# A nanobody against a bacterial EthD family reductase

The target was a bacterial EthD family reductase, with the sequence: MFKVIGIIKRPLGMDFDAFKTWWLTEHAPKVKQWPGLVKYTINLCTTPDQPFDGVAEVWFETRAAMDAVFDTPQGQYARAGATATASSLVILLSEEHPIVT

The starting nanobody, numbered sequentially along its chain, was: QVQLVETGGGLVQAGGSLRLSCAASGRTDNIHATAWFRQAPGTEREFVALIIFDGFTYYADSVKGRFVISRDNDKNMAYLQMNSLKSEDTAIYYCGARVASKGLFSVFSEGSIYWGQGTQVTVSS

Predicted starting complex, target first:
Amino acid sequence: MFKVIGIIKRPLGMDFDAFKTWWLTEHAPKVKQWPGLVKYTINLCTTPDQPFDGVAEVWFETRAAMDAVFDTPQGQYARAGATATASSLVILLSEEHPIVT
Amino acid sequence: QVQLVETGGGLVQAGGSLRLSCAASGRTDNIHATAWFRQAPGTEREFVALIIFDGFTYYADSVKGRFVISRDNDKNMAYLQMNSLKSEDTAIYYCGARVASKGLFSVFSEGSIYWGQGTQVTVSS
């Protein structure tokens, strides 16, 4: 499968619980609308001293669907929300290679 | 390129109100977030409030319930309504805007931040 990975750090001045609430209640509903999305997971960091606050993972069956997602209105809308909020954002387009299933 | 100008600062009695304005000019169609920060002499710049393009707002605990951030996209304006002002609210207030960057996937920053020059707020006891 293919995966969009979003690595996010909260904005300056926002505490972690507010960031978690924003991500789960404001941002995630936008990402759920992405065409071709088959699975979606948000991974929140469990300790405060990490370089980022969390990692989003969005699965696609095809590389073509993954590569095109940010050309869609839904992908652009969600990316705009993330870039408006995050102090740091890294987006990776990746191929998943399961090692242990 | 975005230019930001803050207005509405001044001297006010404790318990009073002020409304700060942040006028944006230039390429304002890609502003995705506006924030207010403040800095008192001898302190670090402190976050006050945030509004993003979809209407989500967030406030520092020290101002929550007293300050209201808003924007008027038709006028390219953002506002900070400051009520029940206290002497500890005395500071220079800065607005900042984050703009979107297109076509970038693997970046440590997806957009640019622009800052105004600041406006002084003085709360007398």

All structures and binding effects described here came from computation rather than measurement.

## Step 1: Ala33 to Arg

The complex formed by the binder bearing Ala33 to Arg, in CDR1, was predicted to be tighter than the starting one. Alanine had only rested against the target's Ala84. Arginine kept that contact and added a hydrogen bond to the backbone of neighboring Thr85, which plausibly accounted for the gain. Elsewhere, the binder's Glu110 gave up a salt bridge to target Arg79, and its Tyr58 a hydrogen bond to the backbone of target Asp15. The variant became the incumbent, the design to beat.

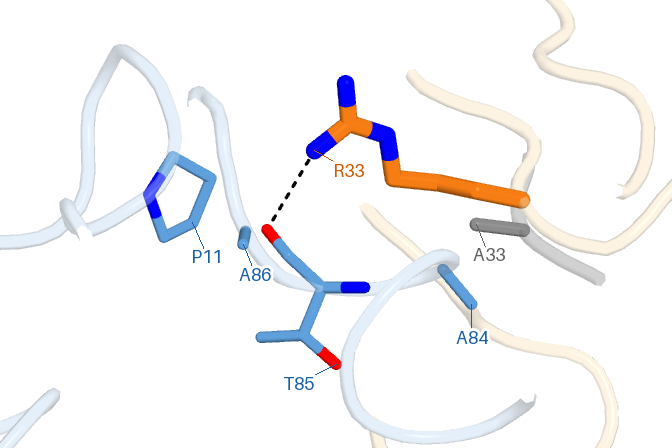
Ala33 to Arg near target Ala84 and Thr85, with the old side chain gray, the new one orange and target residues blue. Only one of the repeated predictions is pictured each time, with dashes for its possible hydrogen bonds; the description keeps to bonds found in a majority of the models.

## Step 2: Arg33 to Leu, Leu50 to Ile and Phe105 to Leu

Within the binder, these three substitutions greatly decreased the predicted affinity. No reliable pose emerged, so blame could not be apportioned. Leucine at 33 could not have supplied arginine's hydrogen bond, and the CDR3 substitution removed a ring that had lain against target Leu93. Leu50, in CDR2, had only grazed target Pro11 and Met14. The incumbent stayed.

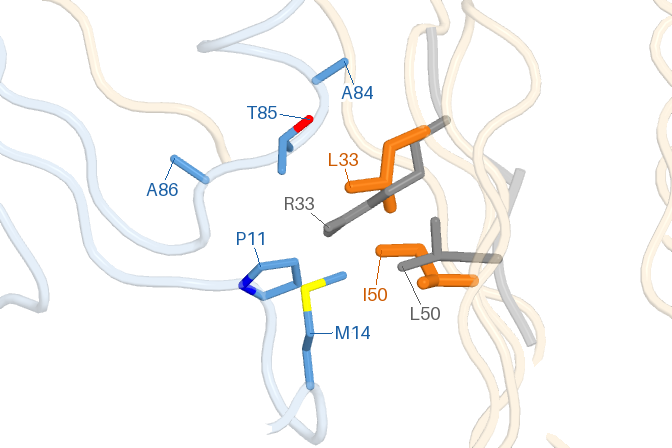
Arg33 to Leu and Leu50 to Ile, with target Pro11, Met14, Ala84 and Thr85.

## Step 3: Phe108 to Pro

With Phe108 changed to Pro in CDR3, the modelled binder held the target about as before. Phenylalanine had covered the target's Thr83, Ala86, Ser87 and Leu89, and its backbone had hydrogen-bonded to Ser88. Proline made no lasting contact, but the binder's Val107 took up packing on target Thr83 and Leu89 and a backbone hydrogen bond with the latter, apparently compensating. The substitution was not kept.

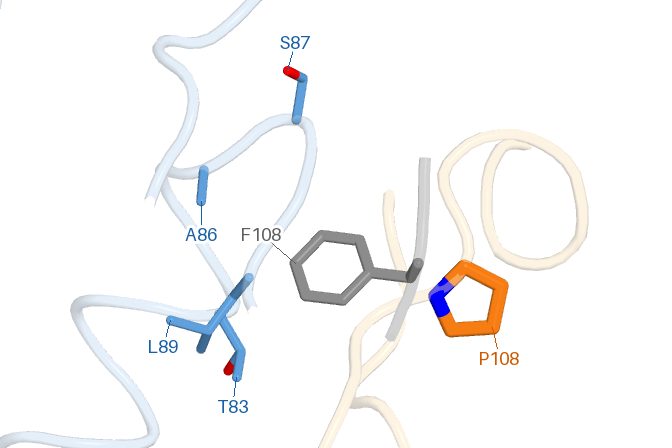
Phe108 to Pro beside target Thr83, Ala86, Ser87 and Leu89.

## Step 4: Asp54 to Tyr, Phe56 to Arg and Tyr58 to Asn

These substitutions, applied together to CDR2, yielded a far looser predicted binder. In the incumbent, Asp54 formed a salt bridge with target Lys30, Phe56 lay against target Met14, Trp22 and Glu26, and Tyr58 against target Met14 and Ala18. The variant had no dependable pose. Removing a charge pair and both rings at once probably stripped this patch of its complementarity, and the set was dropped.

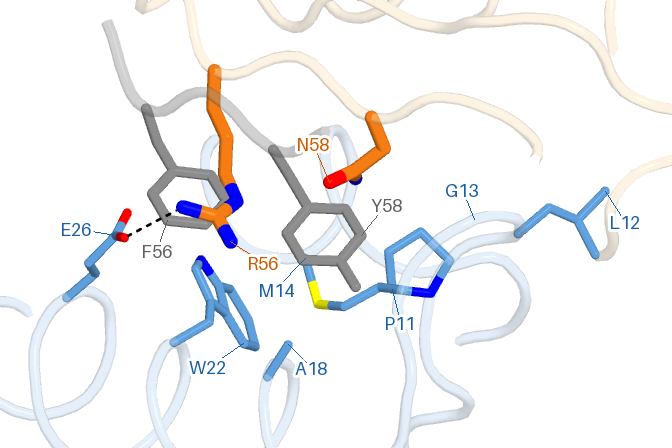
Phe56 to Arg and Tyr58 to Asn, with target Met14, Ala18, Trp22 and Glu26.

## Step 5: Val107 to Ile

The complex bearing Val107 to Ile was likely no different in strength from the incumbent's. Valine, in CDR3, had packed against target Val90, whereas isoleucine merely brushed target Thr83, Leu89 and Val90. The extra carbon seemed to find nothing to fill, and valine remained.

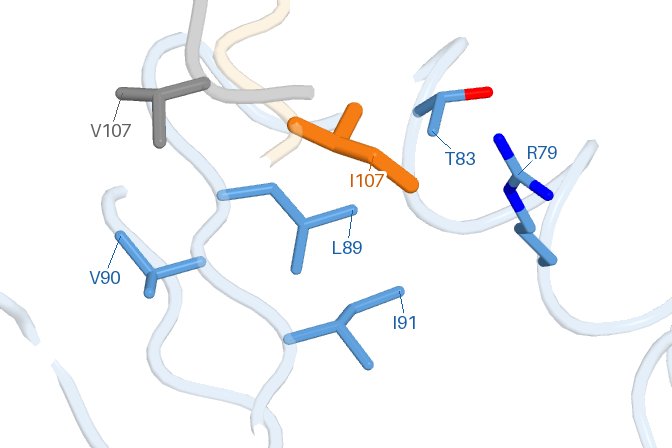
Val107 to Ile among target Thr83, Leu89 and Val90.

## Step 6: Leu50 to Ile, Tyr58 to Asp and Ser106 to Leu

Together, these substitutions sharply lowered the binder's computed affinity and left its placement uncertain. Leu50 had been in slight contact with target Pro11 and Met14, and Ser106 with target Leu89. Tyr58 had the most packing to lose, on target Met14 and Ala18, but this step could not single it out. None was retained.

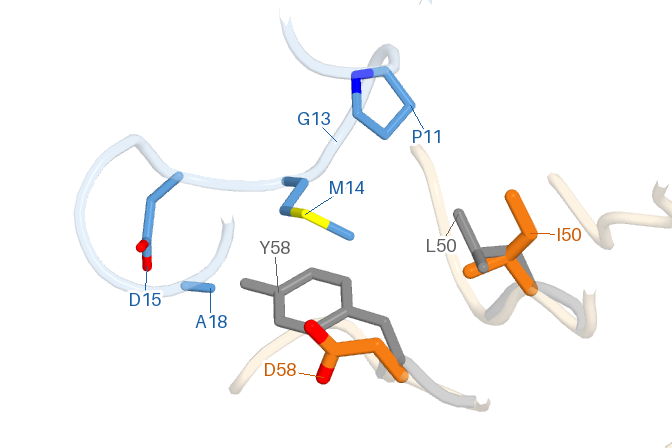
Tyr58 to Asp and Leu50 to Ile, laid onto the earlier design's pose, near target Pro11, Met14, Asp15 and Ala18.

## Step 7: Tyr58 to Phe

Once Tyr58 became Phe, the binder was predicted to bind more loosely. The ring still met target Met14 and Ala18, while the binder's Glu110 lost its packing on target Ser87. The missing hydroxyl may have mattered, since Tyr58 had hydrogen-bonded to target Asp15 in the starting design. That bond was not evident in the incumbent, however, so the contacts did not fully explain the loss. Tyrosine stayed.

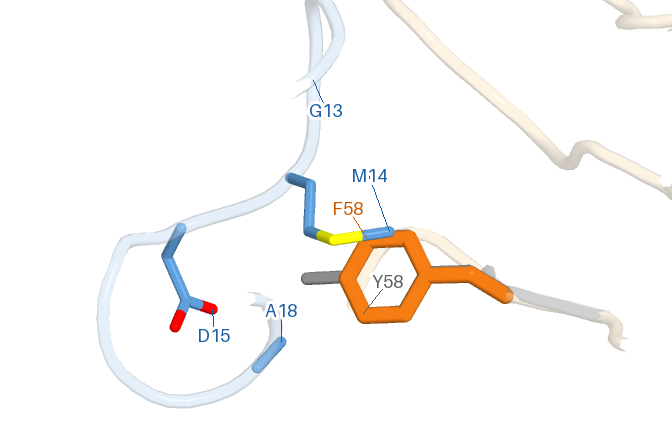
Tyr58 to Phe beside target Met14, Asp15 and Ala18.

## Step 8: Tyr58 to Lys

Tyr58 to Lys yielded a much looser binder in the prediction, with no trustworthy pose. Lysine could in principle have paired with target Asp15, but a flexible, charged chain was presumably a poor replacement for a ring lying on target Met14 and Ala18. The incumbent stood.

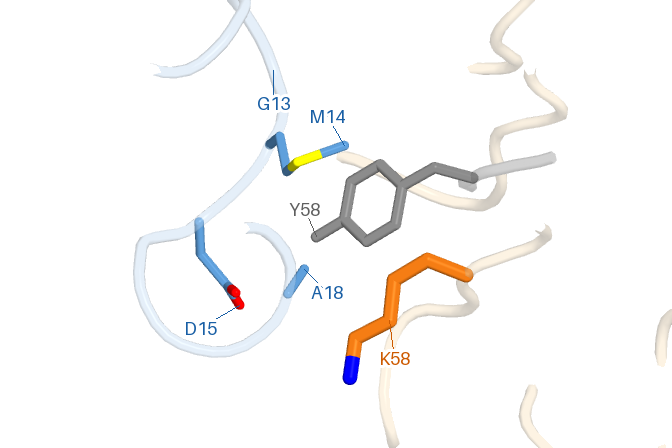
Tyr58 to Lys beside target Met14, Asp15 and Ala18.

## Step 9: Ser106 to Asp and Phe108 to Pro

The complex bearing both CDR3 substitutions was predicted to be tighter than the incumbent's. Aspartate, like serine, only skimmed target Leu89. Proline now packed on that leucine, replacing phenylalanine's broader contact, and the binder's Leu104 reached target Ile91. Because proline alone had been neutral, the gain appeared to need Asp106, perhaps through an effect on loop shape. The variant became the incumbent.

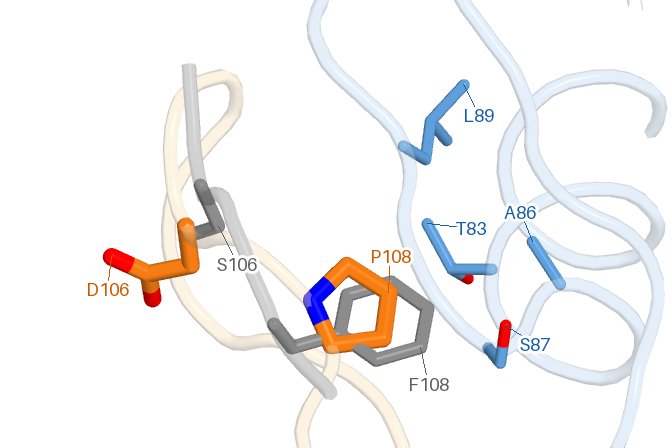
Phe108 to Pro and Ser106 to Asp, with target Thr83, Ala86, Ser87 and Leu89.

## Step 10: Arg33 to Tyr

Within the binder, Arg33 to Tyr greatly decreased the expected affinity. Arginine had been hydrogen-bonding to the backbone of target Ala84 and Thr85; tyrosine kept only the packing on Ala84. The binder's Arg98 gained a bond to that alanine's backbone, but its Phe53 lost contact with it. As in the comparison with alanine, the site seemed to reward a long, flexible donor able to reach the target's main chain. Arginine was kept.

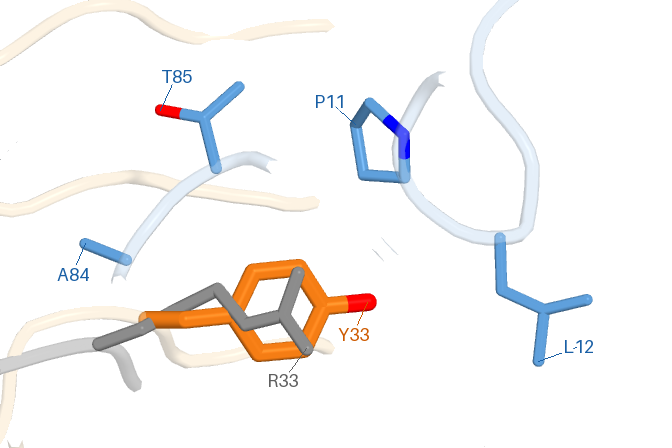
Arg33 to Tyr near target Ala84 and Thr85.

## Step 11: His32 to Val, Ala100 to Leu and Ser101 to Thr

With these three substitutions, the modelled binder bound more tightly. In CDR1, valine extended histidine's contact with target Ala84 to Thr83. In CDR3, leucine lay against target Arg79, Ala80 and Thr83, where alanine had made no stable contact. Threonine hydrogen-bonded to target Arg79 through both backbone and side chain, where serine had hardly touched. A repulsive approach between binder Asp61 and target Asp15 also disappeared. Fuller coverage of the target helix probably helped, though no substitution could be credited alone. All three were carried forward.

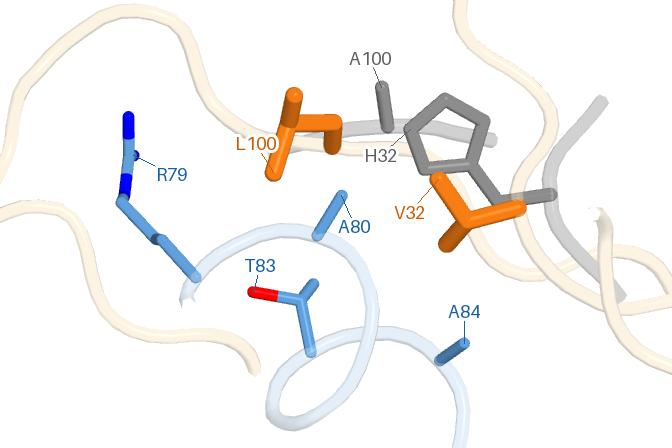
His32 to Val and Ala100 to Leu against target Arg79, Ala80, Thr83 and Ala84.

## Step 12: Lys102 to Arg

Lys102 to Arg yielded a binder predicted to be about equivalent to the incumbent. Both side chains were positive and only grazed target Arg79, so this CDR3 position seemed peripheral. Lysine remained.

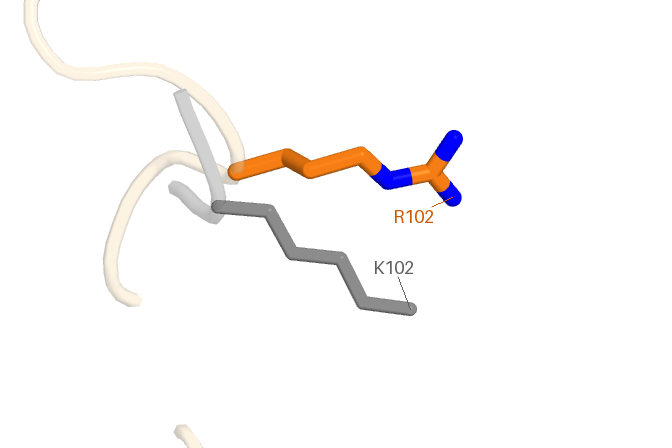
Lys102 to Arg, with no target residue close enough to be drawn.

## Step 13: Arg98 to Val

The complex bearing Arg98 to Val, at the base of CDR3, was likely tighter than the incumbent's. Arginine had packed on target Thr83 and hydrogen-bonded to the backbone of Ala86, while valine scarcely touched Thr83. The contacts therefore did not explain the gain, although arginine's bond may not have repaid the cost of confining a charged, flexible side chain. The variant became the incumbent.

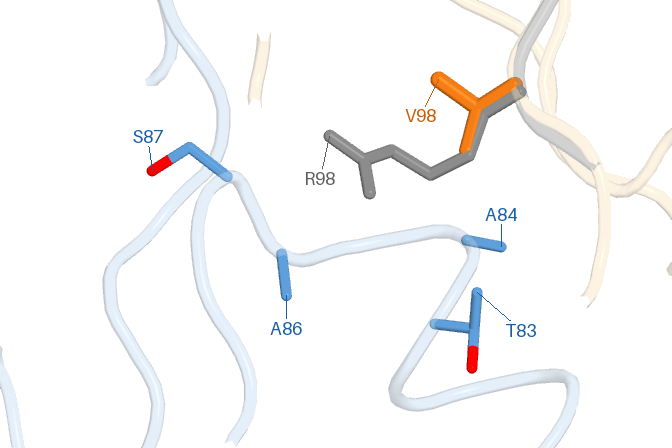
Arg98 to Val near target Thr83, Ala84 and Ala86.

## Step 14: Tyr58 to Asp

On its own, Tyr58 to Asp decreased the binder's predicted affinity. Tyrosine had been packing on target Met14 and Ala18 and hydrogen-bonding to Asp15. Aspartate retained only the Met14 contact and brought a negative charge to an already acidic neighborhood. With the phenylalanine and lysine results, this suggested that both ring and hydroxyl were useful. Tyrosine stayed.

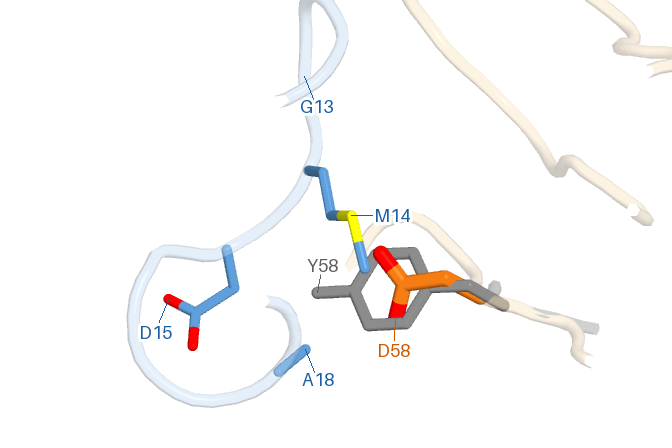
Tyr58 to Asp beside target Met14, Asp15 and Ala18.

## Step 15: Arg33 to Ala, Lys102 to Pro and Pro108 to Phe

Once these substitutions were made, the binder was expected to bind far more loosely. Alanine lost arginine's hydrogen bond to the backbone of target Ala84, and Pro102 remained as marginal to target Arg79 as lysine had been. Phe108 lay on target Ile91 and Leu93 rather than Leu89. The binder's Leu104 lost its contact with target Ile91, and its Thr101 a hydrogen bond to target Arg79, suggesting that CDR3 had shifted. The individual effects could not be separated, and the incumbent was retained.

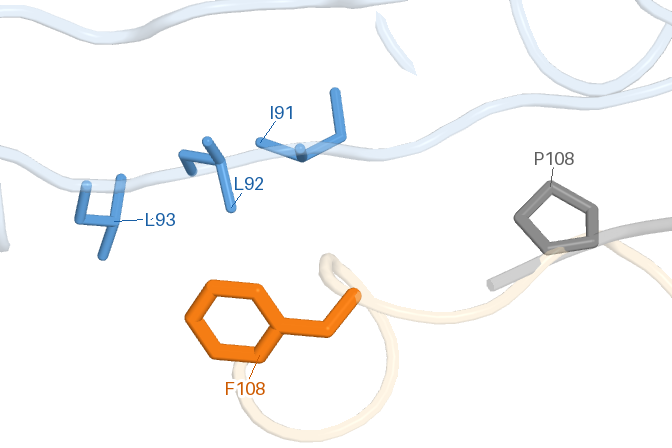
Pro108 to Phe, with the old binder laid onto the new pose, near target Ile91, Leu92 and Leu93.

## Step 16: Leu104 to Ile

Leu104 to Ile yielded a binder of about the same computed strength. Both isomers packed on target Phe70 and Leu93, with isoleucine touching Arg79 in place of Ile91. The binder's Gly103 lost its backbone hydrogen bond to target Arg79, while its Leu100 gained packing on target Ala80. This hydrophobic patch apparently accepted either shape, and leucine was kept.

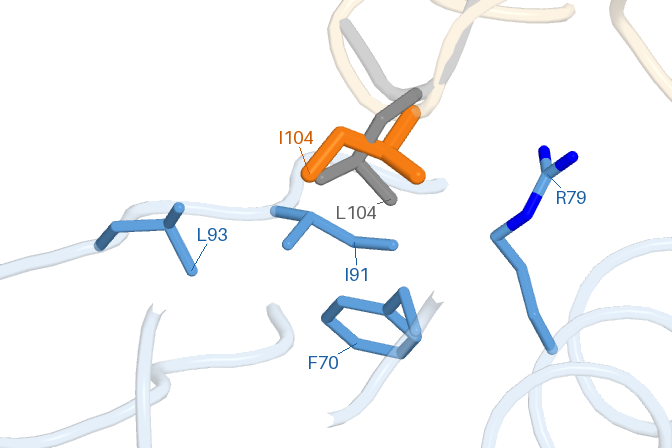
Leu104 to Ile among target Phe70, Arg79, Ile91 and Leu93.

## Step 17: Phe56 to Ser

The complex bearing Phe56 to Ser was predicted to be far looser than the incumbent's. The CDR2 ring had spanned target Met14, Trp22 and Glu26, and serine made no persistent contact. New packing between binder Ile52 and target Thr85 evidently could not replace that buried surface. Phenylalanine remained.

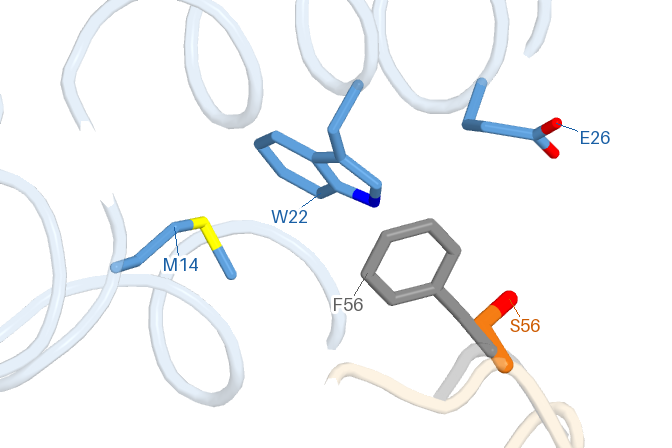
Phe56 to Ser facing target Met14, Trp22 and Glu26.

## The resulting design

The best design was the incumbent from step 13, which differed from the start by Val32, Arg33, Val98, Leu100, Thr101, Asp106 and Pro108. It was predicted to bind far more tightly than the starting nanobody, with a confidently modelled interface.

Its sequence was: QVQLVETGGGLVQAGGSLRLSCAASGRTDNIVRTAWFRQAPGTEREFVALIIFDGFTYYADSVKGRFVISRDNDKNMAYLQMNSLKSEDTAIYYCGAVVLTKGLFDVPSEGSIYWGQGTQVTVSS

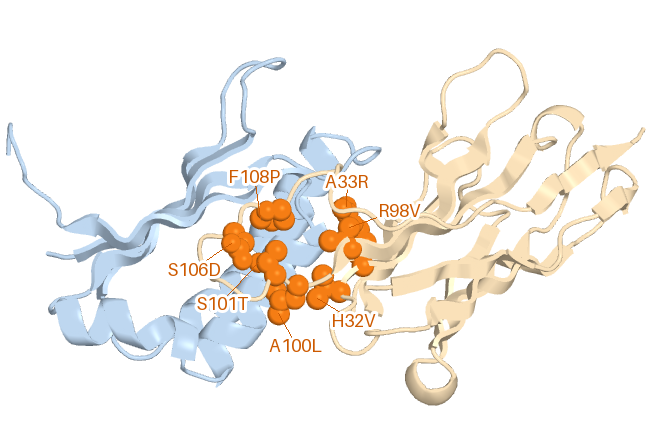
The final complex, with the target pale blue, the binder pale orange and side chains that differ from the start as orange spheres.

## What this target wants from a binder

Around target Met14, the predictions favored aromatic side chains in CDR2: Phe56 reaching to target Trp22, and Tyr58 lying on target Ala18 with its hydroxyl available to Asp15. Nearby, the binder's Asp54 paired with target Lys30, though it was never tested alone.

Along the target helix from Tyr77 to Thr85, they favored Arg33 as a hydrogen-bond donor to the backbone, surrounded by nonpolar packing from the binder's Val32, Ile52, Phe53 and Leu100. Thr101 and the Gly103 backbone supplied hydrogen bonds to target Arg79. At binder position 98, compact valine was preferred to arginine.

On the target strand from Leu89 to Leu93, the favored design placed hydrophobic CDR3 residues at 104, 105, 107 and 108, with Pro108 accompanied by Asp106. Conservative substitutions at 102, 104 and 107 made little difference. The predictions argued against serine at 56, against removing the ring or hydroxyl at 58, and against exchanging Arg33 for a side chain that failed to bond to the target's backbone.